Minibinder edits against a bacterial DUF1579 protein

The target was a DUF1579 domain-containing protein from bacteria.

Target sequence: MPQKTIETKNQSPEPPTPSNEHKQLGVWVGKWSTEGQSYAEGNSNENLQVSSVKMTSVETFELLLDGFFLVHRWDGRVGGAEFKGMEVIGYDASSQTYCSRFFDNAGNTPTYQVTVCENVWTYIGELQRATFEFSDDGNTMTTHWDWKKTDSENWLPLCDLKVTKVK

Starting minibinder: SVKLMSTKEYRKKLRELMSEAQALLVEQGDKEGFFATKEEVFELVKQQREARKEVAKEQEEKNEQ

Here is the predicted structure of the unmutated complex.
């Protein structure tokens, strides 16, 4: 067997291309405006009180590295405090899930296992979790975040957001 | 026809599945159980979207009367 035949078969010169799962990340792409409420401790998902502060942000999502990764940046405020950071999302075919890593302006770097079912994206992390539900036209989404204390089984509301595509 | 859940009922069921997924994946390391939970989420979301579409279709037909 000639060596160049083996190398051609085993080391195809064709570049890898994104899968359908990578392409699904495209629904996020664009610039978005976020408005909502960040909840103080003492709220529950069953009884949301007025103890909240306004939350706003400008978000960008773009596909990088030949469409294999989605990079997300946000710059906003929670009450009067800056709230900004970035997120990188990739896809793991072996587990059929996405993996997200955050980097925020407090130096936190939480990770999430992410799945999508129809228009609903679900983030599962150790101390935080979220759902993002896209509208049918893909130009808005509603977002709910929960958090929990270490060693607690009680999930508490963190924020509820409405996210609207700008461009 | 599929039954439309209220928004409150739908979100409660979704949160229950997320709590199950959290326990399976993070606390137990049970990847197969986590994957099965993903299928339950898929069915819940699909059912609700189909029910919403059926209600919207019925309302549109009534408005054309």
């Amino acid at each position: 067997m000639p060596q160049k035949t083996i190398e051609t078969k085993n080391q195809s010169p064709e570049p890898p291309t994104p899968s359908n799962e990578h392409k699904q990340l495209g629904v996020w792409v664009g610039k978005w405006s976020t408005e909502g409420q960040s909840y103080a401790e003492g709220n529950s998902n069953e009884n949301l009180q007025v103890s909240s502060v306004k939350m706003t942000s400008v978000e960008t999502f773009e596909l990088l590295l030949d469409g294999f990764f989605l990079v997300h940046r946000w710059d906003g405020r929670v009450g009067g405090a800056e709230f900004k950071g970035m997120e990188v999302i990739g896809y793991d075919a072996s587990s059929q899930t996405y993996c997200s890593r955050f980097f925020d302006n407090a130096g936190n770097t939480p990770t999430y296992q992410v799945t999508v079912c129809e228009n609903v994206w679900t983030y599962i992390g150790e101390l935080q979790r979220a759902t993002f539900e896209f509208s049918d036209d893909g130009n808005t989404m509603t977002t709910h975040w929960d958090w929990k204390k270490t060693d607690s089984e009680n999930w508490l509301p963190l924020c509820d957001l409405k996210v609207t595509k700008v461009k | 026809s599929v039954k439309l859940m209220s928004t409150k009922e739908y979100r409660k069921k979704l949160r229950e599945l997320m709590s199950e997924a959290q326990a399976l994946l993070v606390e137990q390391g049970d990847k197969e159980g986590f994957f099965a939970t993903k299928e339950e989420v898929f069915e819940l979301v699909k059912q609700q979207r189909e029910a919403r579409k059926e209600v919207a279709k019925e309302q549109e037909e009534k408005n054309e009367q």

All structures and binding effects described here came from computation, not experiment.

1. The first mutant combined K46R and R49Y in the binder's second helix. Lys46 had grazed the target's Glu118, while Arg49 formed salt bridges with the target's Glu118 and Asp136 and rested against its Asn119. Predicted binding was weaker than for the starting design, which remained the current lead. The mutant had no reliable placement on the target. Tyrosine lacks a positive charge, so lost ion pairing was a plausible cause, though K46R may have contributed.

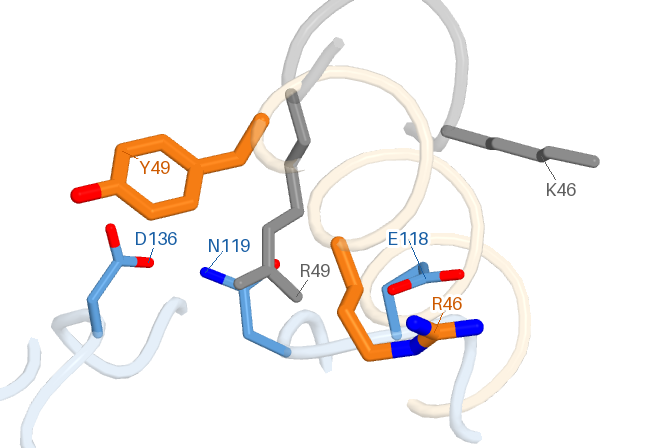
R49Y and K46R near the target's Glu118, Asn119 and Asp136, with old side chains gray, new ones orange and target residues blue. Only one of the repeated predictions is pictured each time, with dashes for its possible hydrogen bonds; the discussion ignores those that don't recur across predictions.

2. R15Y and V26T changed the first helix, where Arg15 lay against the target's Asn45 and Val26 brushed its Gly125. Computed binding went up, and both edits passed into the current lead. Tyr15 lay along the target's Arg129, Ala130 and Thr131, hydrogen bonding to the backbone of Thr131 and His144; Thr26 made no persistent contact. The binder's Arg11 gained a hydrogen bond to the target's His144 and a salt bridge with its Asp160, while the binder's Leu14 and Met18 gave up packing where Tyr15 now sat. A flat ring with a polar tip probably suited this strand surface, although neither edit was tested alone.

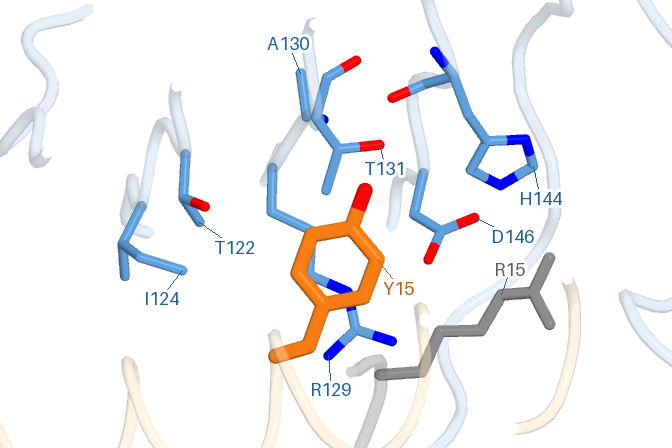
R15Y beside the target's Arg129, Ala130, Thr131 and His144.

3. K31N and F34V altered two second-helix residues: Lys31, just within reach of the target's Ser94, and Phe34, which leaned on its Thr97. The mutant ranked far below the current lead and could not be placed with confidence. Valine offers less surface than phenylalanine and favors helices less, so either packing or helix stability may have suffered.

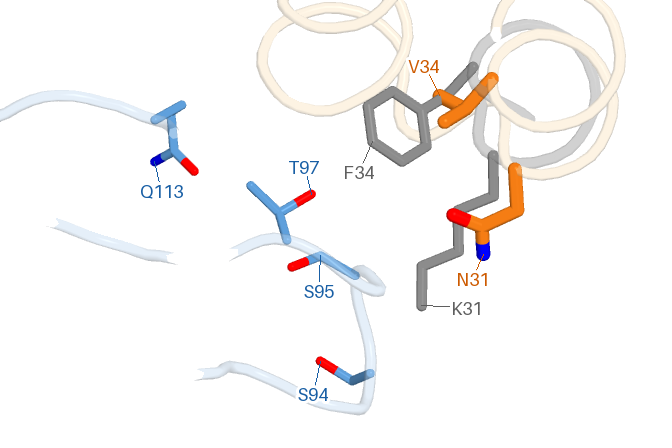
F34V and K31N near the target's Ser94, Ser95, Thr97 and Gln113.

4. L14F enlarged a first-helix residue that skimmed the target's Val120 and Thr131, and R52K shortened a second-helix residue salt-bridged to its Glu133. Predicted binding was much weaker, with no dependable arrangement of the complex. The ring might have crowded the interface, or lysine, although still positive, might have paired less well than arginine's broad guanidinium group.

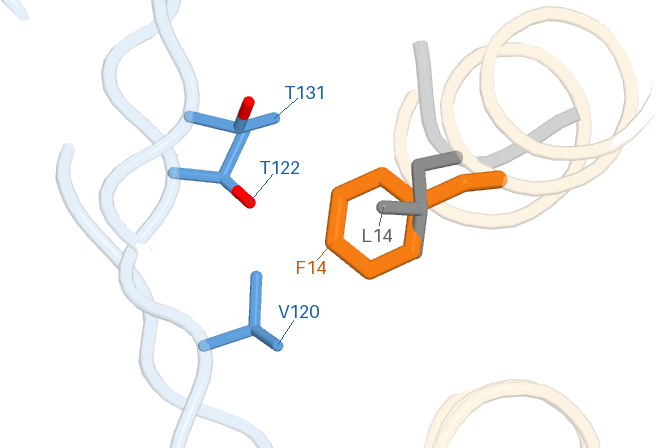
L14F beside the target's Val120, Thr122 and Thr131.

5. F34V and F42L removed aromatic rings from the second helix. Phe34 had contacted the target's Thr97, and Phe42 its Cys117 and Glu118. Computed binding went down. The binder adopted a different pose in which neither new residue kept a lasting hold on the target. Lost packing may have mattered, but the shift made it hard to assign to either position.

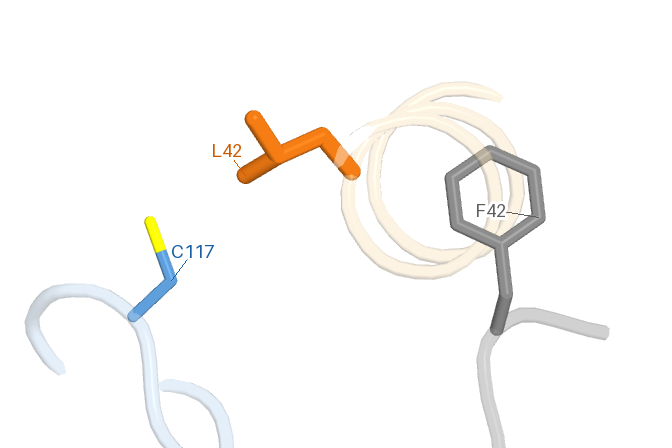
F42L near the target's Cys117, with the earlier binder laid onto the new pose.

6. F42P and R49P replaced Phe42, which covered the target's Cys117 and Glu118, and Arg49, the partner of its Glu118 and Asp136. This mutant ranked far lower, and its position on the target was uncertain. Proline cannot donate a backbone hydrogen bond, so these edits probably distorted the second helix as well as removing its side-chain contacts.

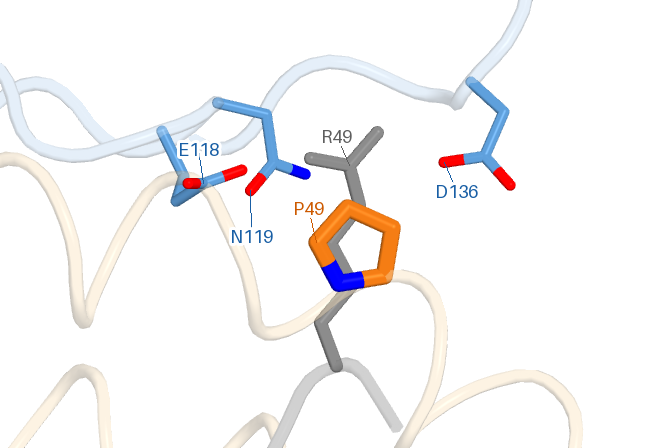
R49P near the target's Glu118, Asn119 and Asp136.

7. K38L and V45W also fell in the second helix. Lys38 had hydrogen bonded to the backbone of the target's Gln96 and lain across its Thr115, while Val45 nestled against its Cys117, Glu118 and Val120. Computed binding dropped sharply, and no convincing complex emerged. Leucine's side chain could not supply that hydrogen bond, and tryptophan was perhaps too large for a site fitted by valine.

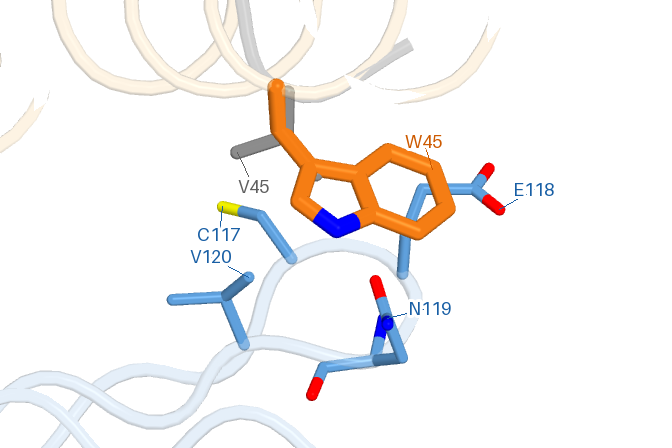
V45W beside the target's Cys117, Glu118, Asn119 and Val120.

8. Y15Q was paired with K31H. Tyr15 had packed along the target's Arg129 to Thr131 and bonded to its backbone, whereas Lys31 only brushed its Ser94. Predicted binding was far weaker, and the pose was unresolved. Glutamine can form hydrogen bonds but has no ring, which suggested a role for aromatic packing, though K31H could not be excluded.

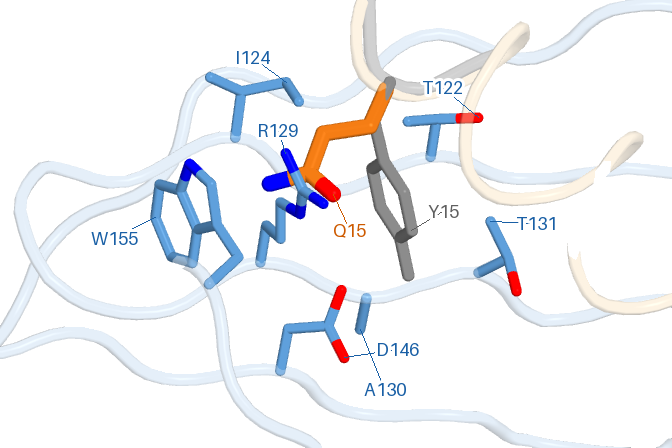
Y15Q near the target's Ile124, Arg129, Ala130 and Thr131.

9. M18L and F42V changed one residue in each helix. Met18 had touched the target's Thr115, Thr122 and Ile124, and Phe42 its Cys117 and Glu118. The mutant ranked far higher and became the current lead, carrying both edits forward. Leu18 retained the contacts with Thr115 and Thr122, and Val42 those with Cys117 and Glu118. The binder's Arg11 gained a hydrogen bond to the target's Thr131 but lost the salt bridge with its Asp160. The binder's Gln22 left the target's Ile124 and bonded to its Ser95 backbone, Leu25 met the target's Gln96, and Phe34 left the target's Thr97. Compact side chains may have let the helices settle more closely. Size alone was an incomplete explanation, since the mutant containing Leu42 had ranked lower, albeit with a different partner edit.

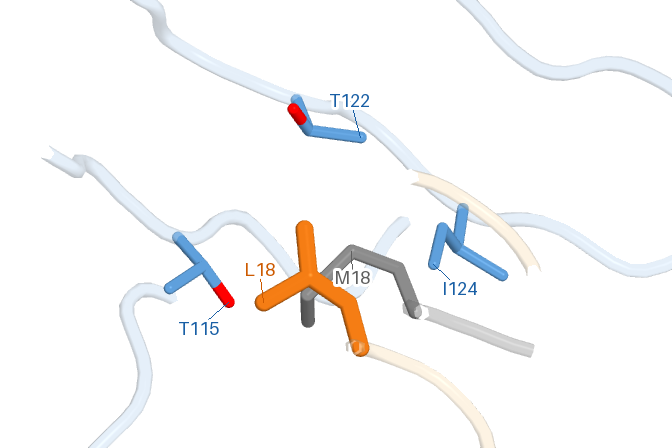
M18L beside the target's Thr115, Thr122 and Ile124.

10. Q22S shortened a first-helix residue that bonded to the backbone of the target's Ser95 and lay against its Gln113; E60A replaced a second-helix residue with no regular target contact. Computed binding fell steeply, leaving no trustworthy pose. Serine was probably too short to span the same distance.

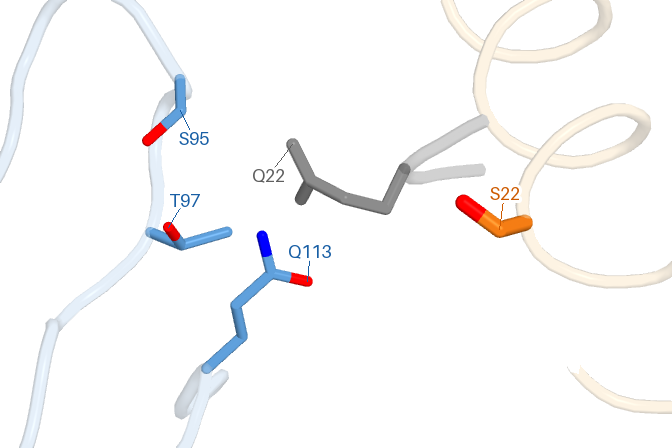
Q22S near the target's Ser95, Thr97 and Gln113.

11. V42K and R49Y replaced Val42, seated on the target's Cys117 and Glu118, and Arg49, paired with its Glu118 and Asp136. Against the current lead, predicted binding was much weaker. The binder found no well-defined position. Lysine brought a long, charged chain to a compact packing site, and tyrosine removed the salt bridges, so either could have been responsible.

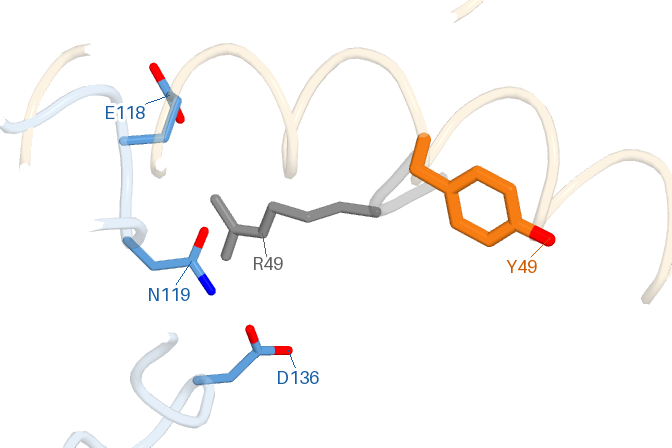
R49Y beside the target's Glu118, Asn119 and Asp136.

12. T26Y accompanied V42K in another mutant. Thr26 had only grazed the target's Ser95, while Val42 sat against its Cys117 and Glu118. The pair ranked far lower and gave no reliable complex. The recurrence of V42K cast suspicion on lysine there, but tyrosine's bulk at position 26 was also a possible cause.

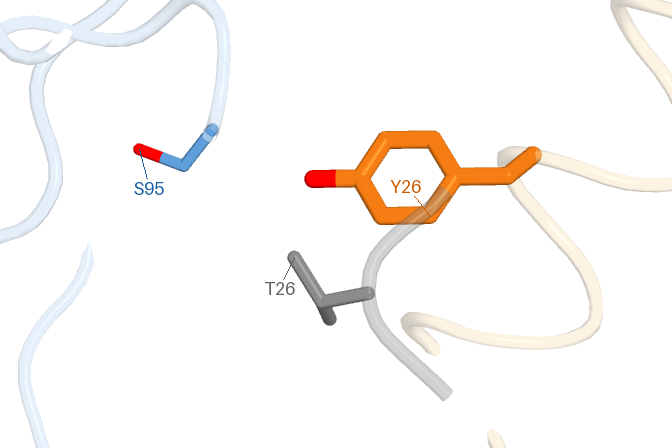
T26Y near the target's Ser95.

13. R11Y and L18M both lay in the first helix. Arg11 had hydrogen bonded to the target's Thr131 and His144, and Leu18 had rested on its Thr115 and Thr122. Computed binding went far down, and the placement became uncertain. Tyrosine probably could not reproduce arginine's bonding geometry, and the return to methionine may have undone part of the earlier gain.

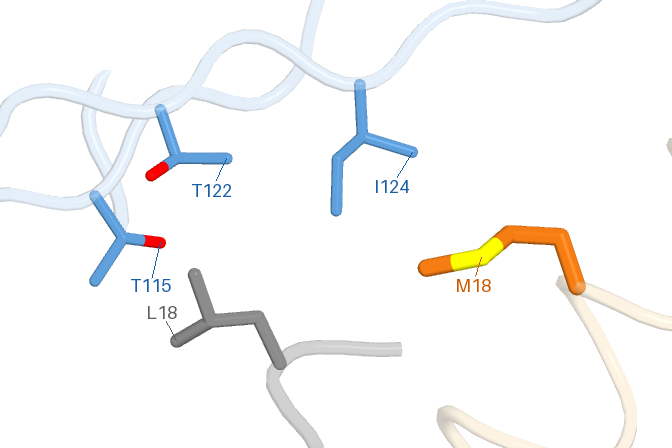
L18M beside the target's Thr115, Thr122 and Ile124.

14. E27Q neutralized a first-helix residue that stayed largely clear of the target, while K38R replaced the lysine lying on the target's Thr115. The mutant ranked much lower, without a credible pose. The contacts did not explain so large an effect from such conservative edits.

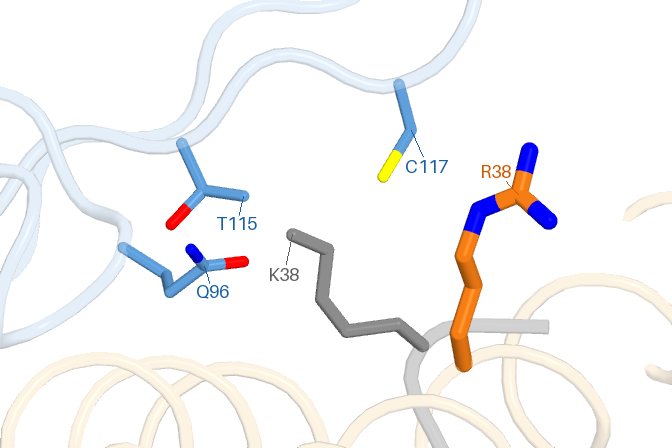
K38R near the target's Gln96, Thr115 and Cys117.

15. T26Y and R49Y put tyrosines in place of Thr26, at the edge of the target's Ser95, and Arg49, between its Glu118 and Asp136. Predicted binding weakened greatly, and no firm pose was found. This again fitted a need for positive charge at position 49, without clearing T26Y.

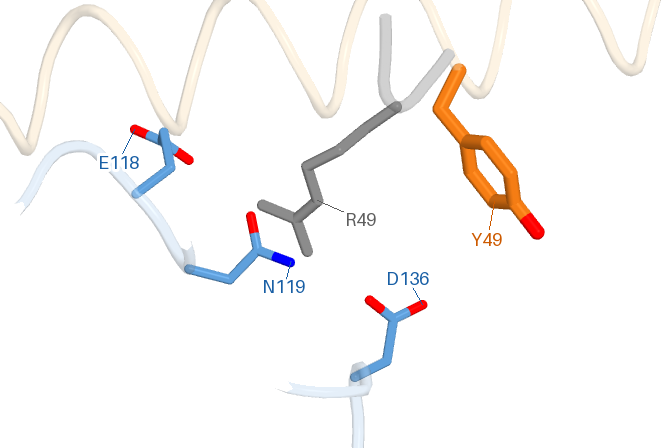
R49Y among the target's Glu118, Asn119 and Asp136.

16. R11Y was combined with T26Y, replacing the arginine bonded to the target's Thr131 and His144 and the threonine near its Ser95. The result ranked far beneath the current lead, with its location in doubt. Loss of the Arg11 hydrogen bonds was a likely factor, though every mutant containing Tyr26 had also fared poorly.

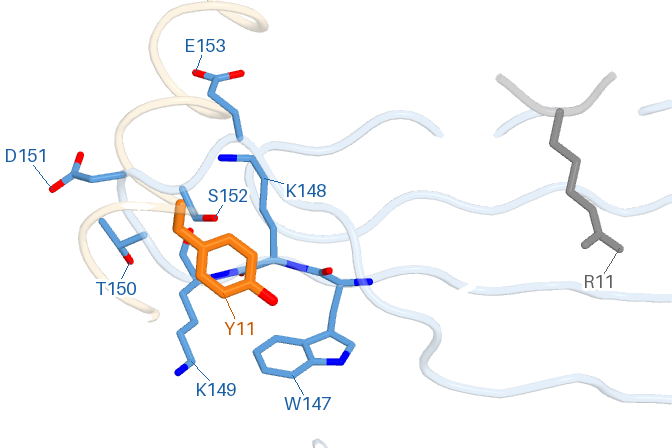
R11Y with the target's Trp147 through Glu153.

17. L25R and R49Q changed Leu25, which lay on the target's Ser95 and Gln96, and Arg49, salt-bridged to its Glu118 and Asp136. Computed binding went down. Arg25 hydrogen bonded to the backbone of the target's Ser94, and Gln49 to its Asn119. These bonds apparently did not make up for the lost packing and ion pairs.

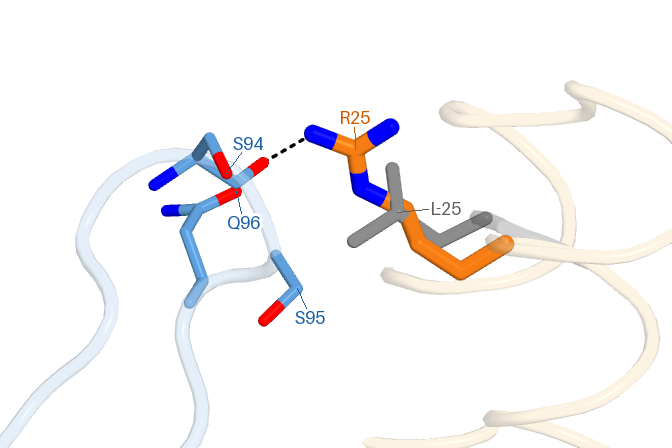
L25R beside the target's Ser94, Ser95 and Gln96.

The best design was mutant 9, carrying R15Y, M18L, V26T and F42V. It ranked far above the start and had a confidently predicted interface.

Final minibinder: SVKLMSTKEYRKKLYELLSEAQALLTEQGDKEGFFATKEEVVELVKQQREARKEVAKEQEEKNEQ

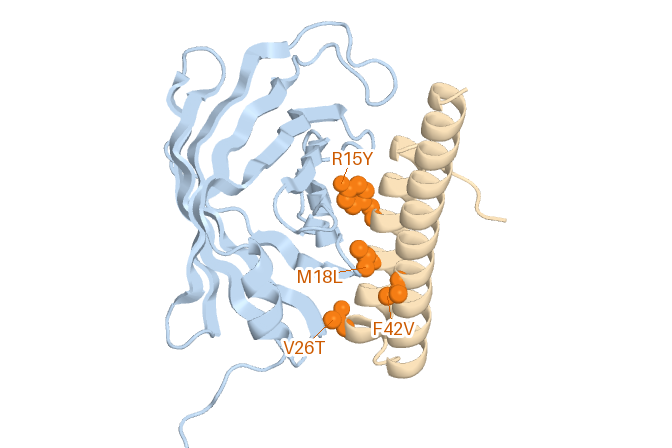
The final complex, with the target pale blue, the binder pale orange and side chains that differ from the start as orange spheres.

The predictions favored two helices laid across the target's strands, although paired edits left each residue's share uncertain. On the first helix, they favored aromatic Tyr15 against the target's Arg129 to Thr131, and aliphatic Leu18 on its Thr115 and Thr122. Long hydrogen-bonding side chains suited positions 11 and 22, reaching the target's Thr131 and His144 and its Ser95 backbone, respectively, while Leu25 covered its Ser95 and Gln96.

On the second helix, the favored design placed Phe34 and Lys38 against the target's Gln96 and Thr115, and small valines at 41, 42 and 45 over its Cys117, Glu118 and Val120. Positive side chains met the target's acidic ones: Arg49 with Glu118 and Asp136, Arg52 with Glu133, Lys53 with Asp136 and, on the first helix, Lys8 with Glu46. The predictions disfavored mutants that removed the charge at 49, shortened 22 or 34, added bulky rings at 11, 14, 26 or 45, put lysine at 42, or introduced prolines into the second helix.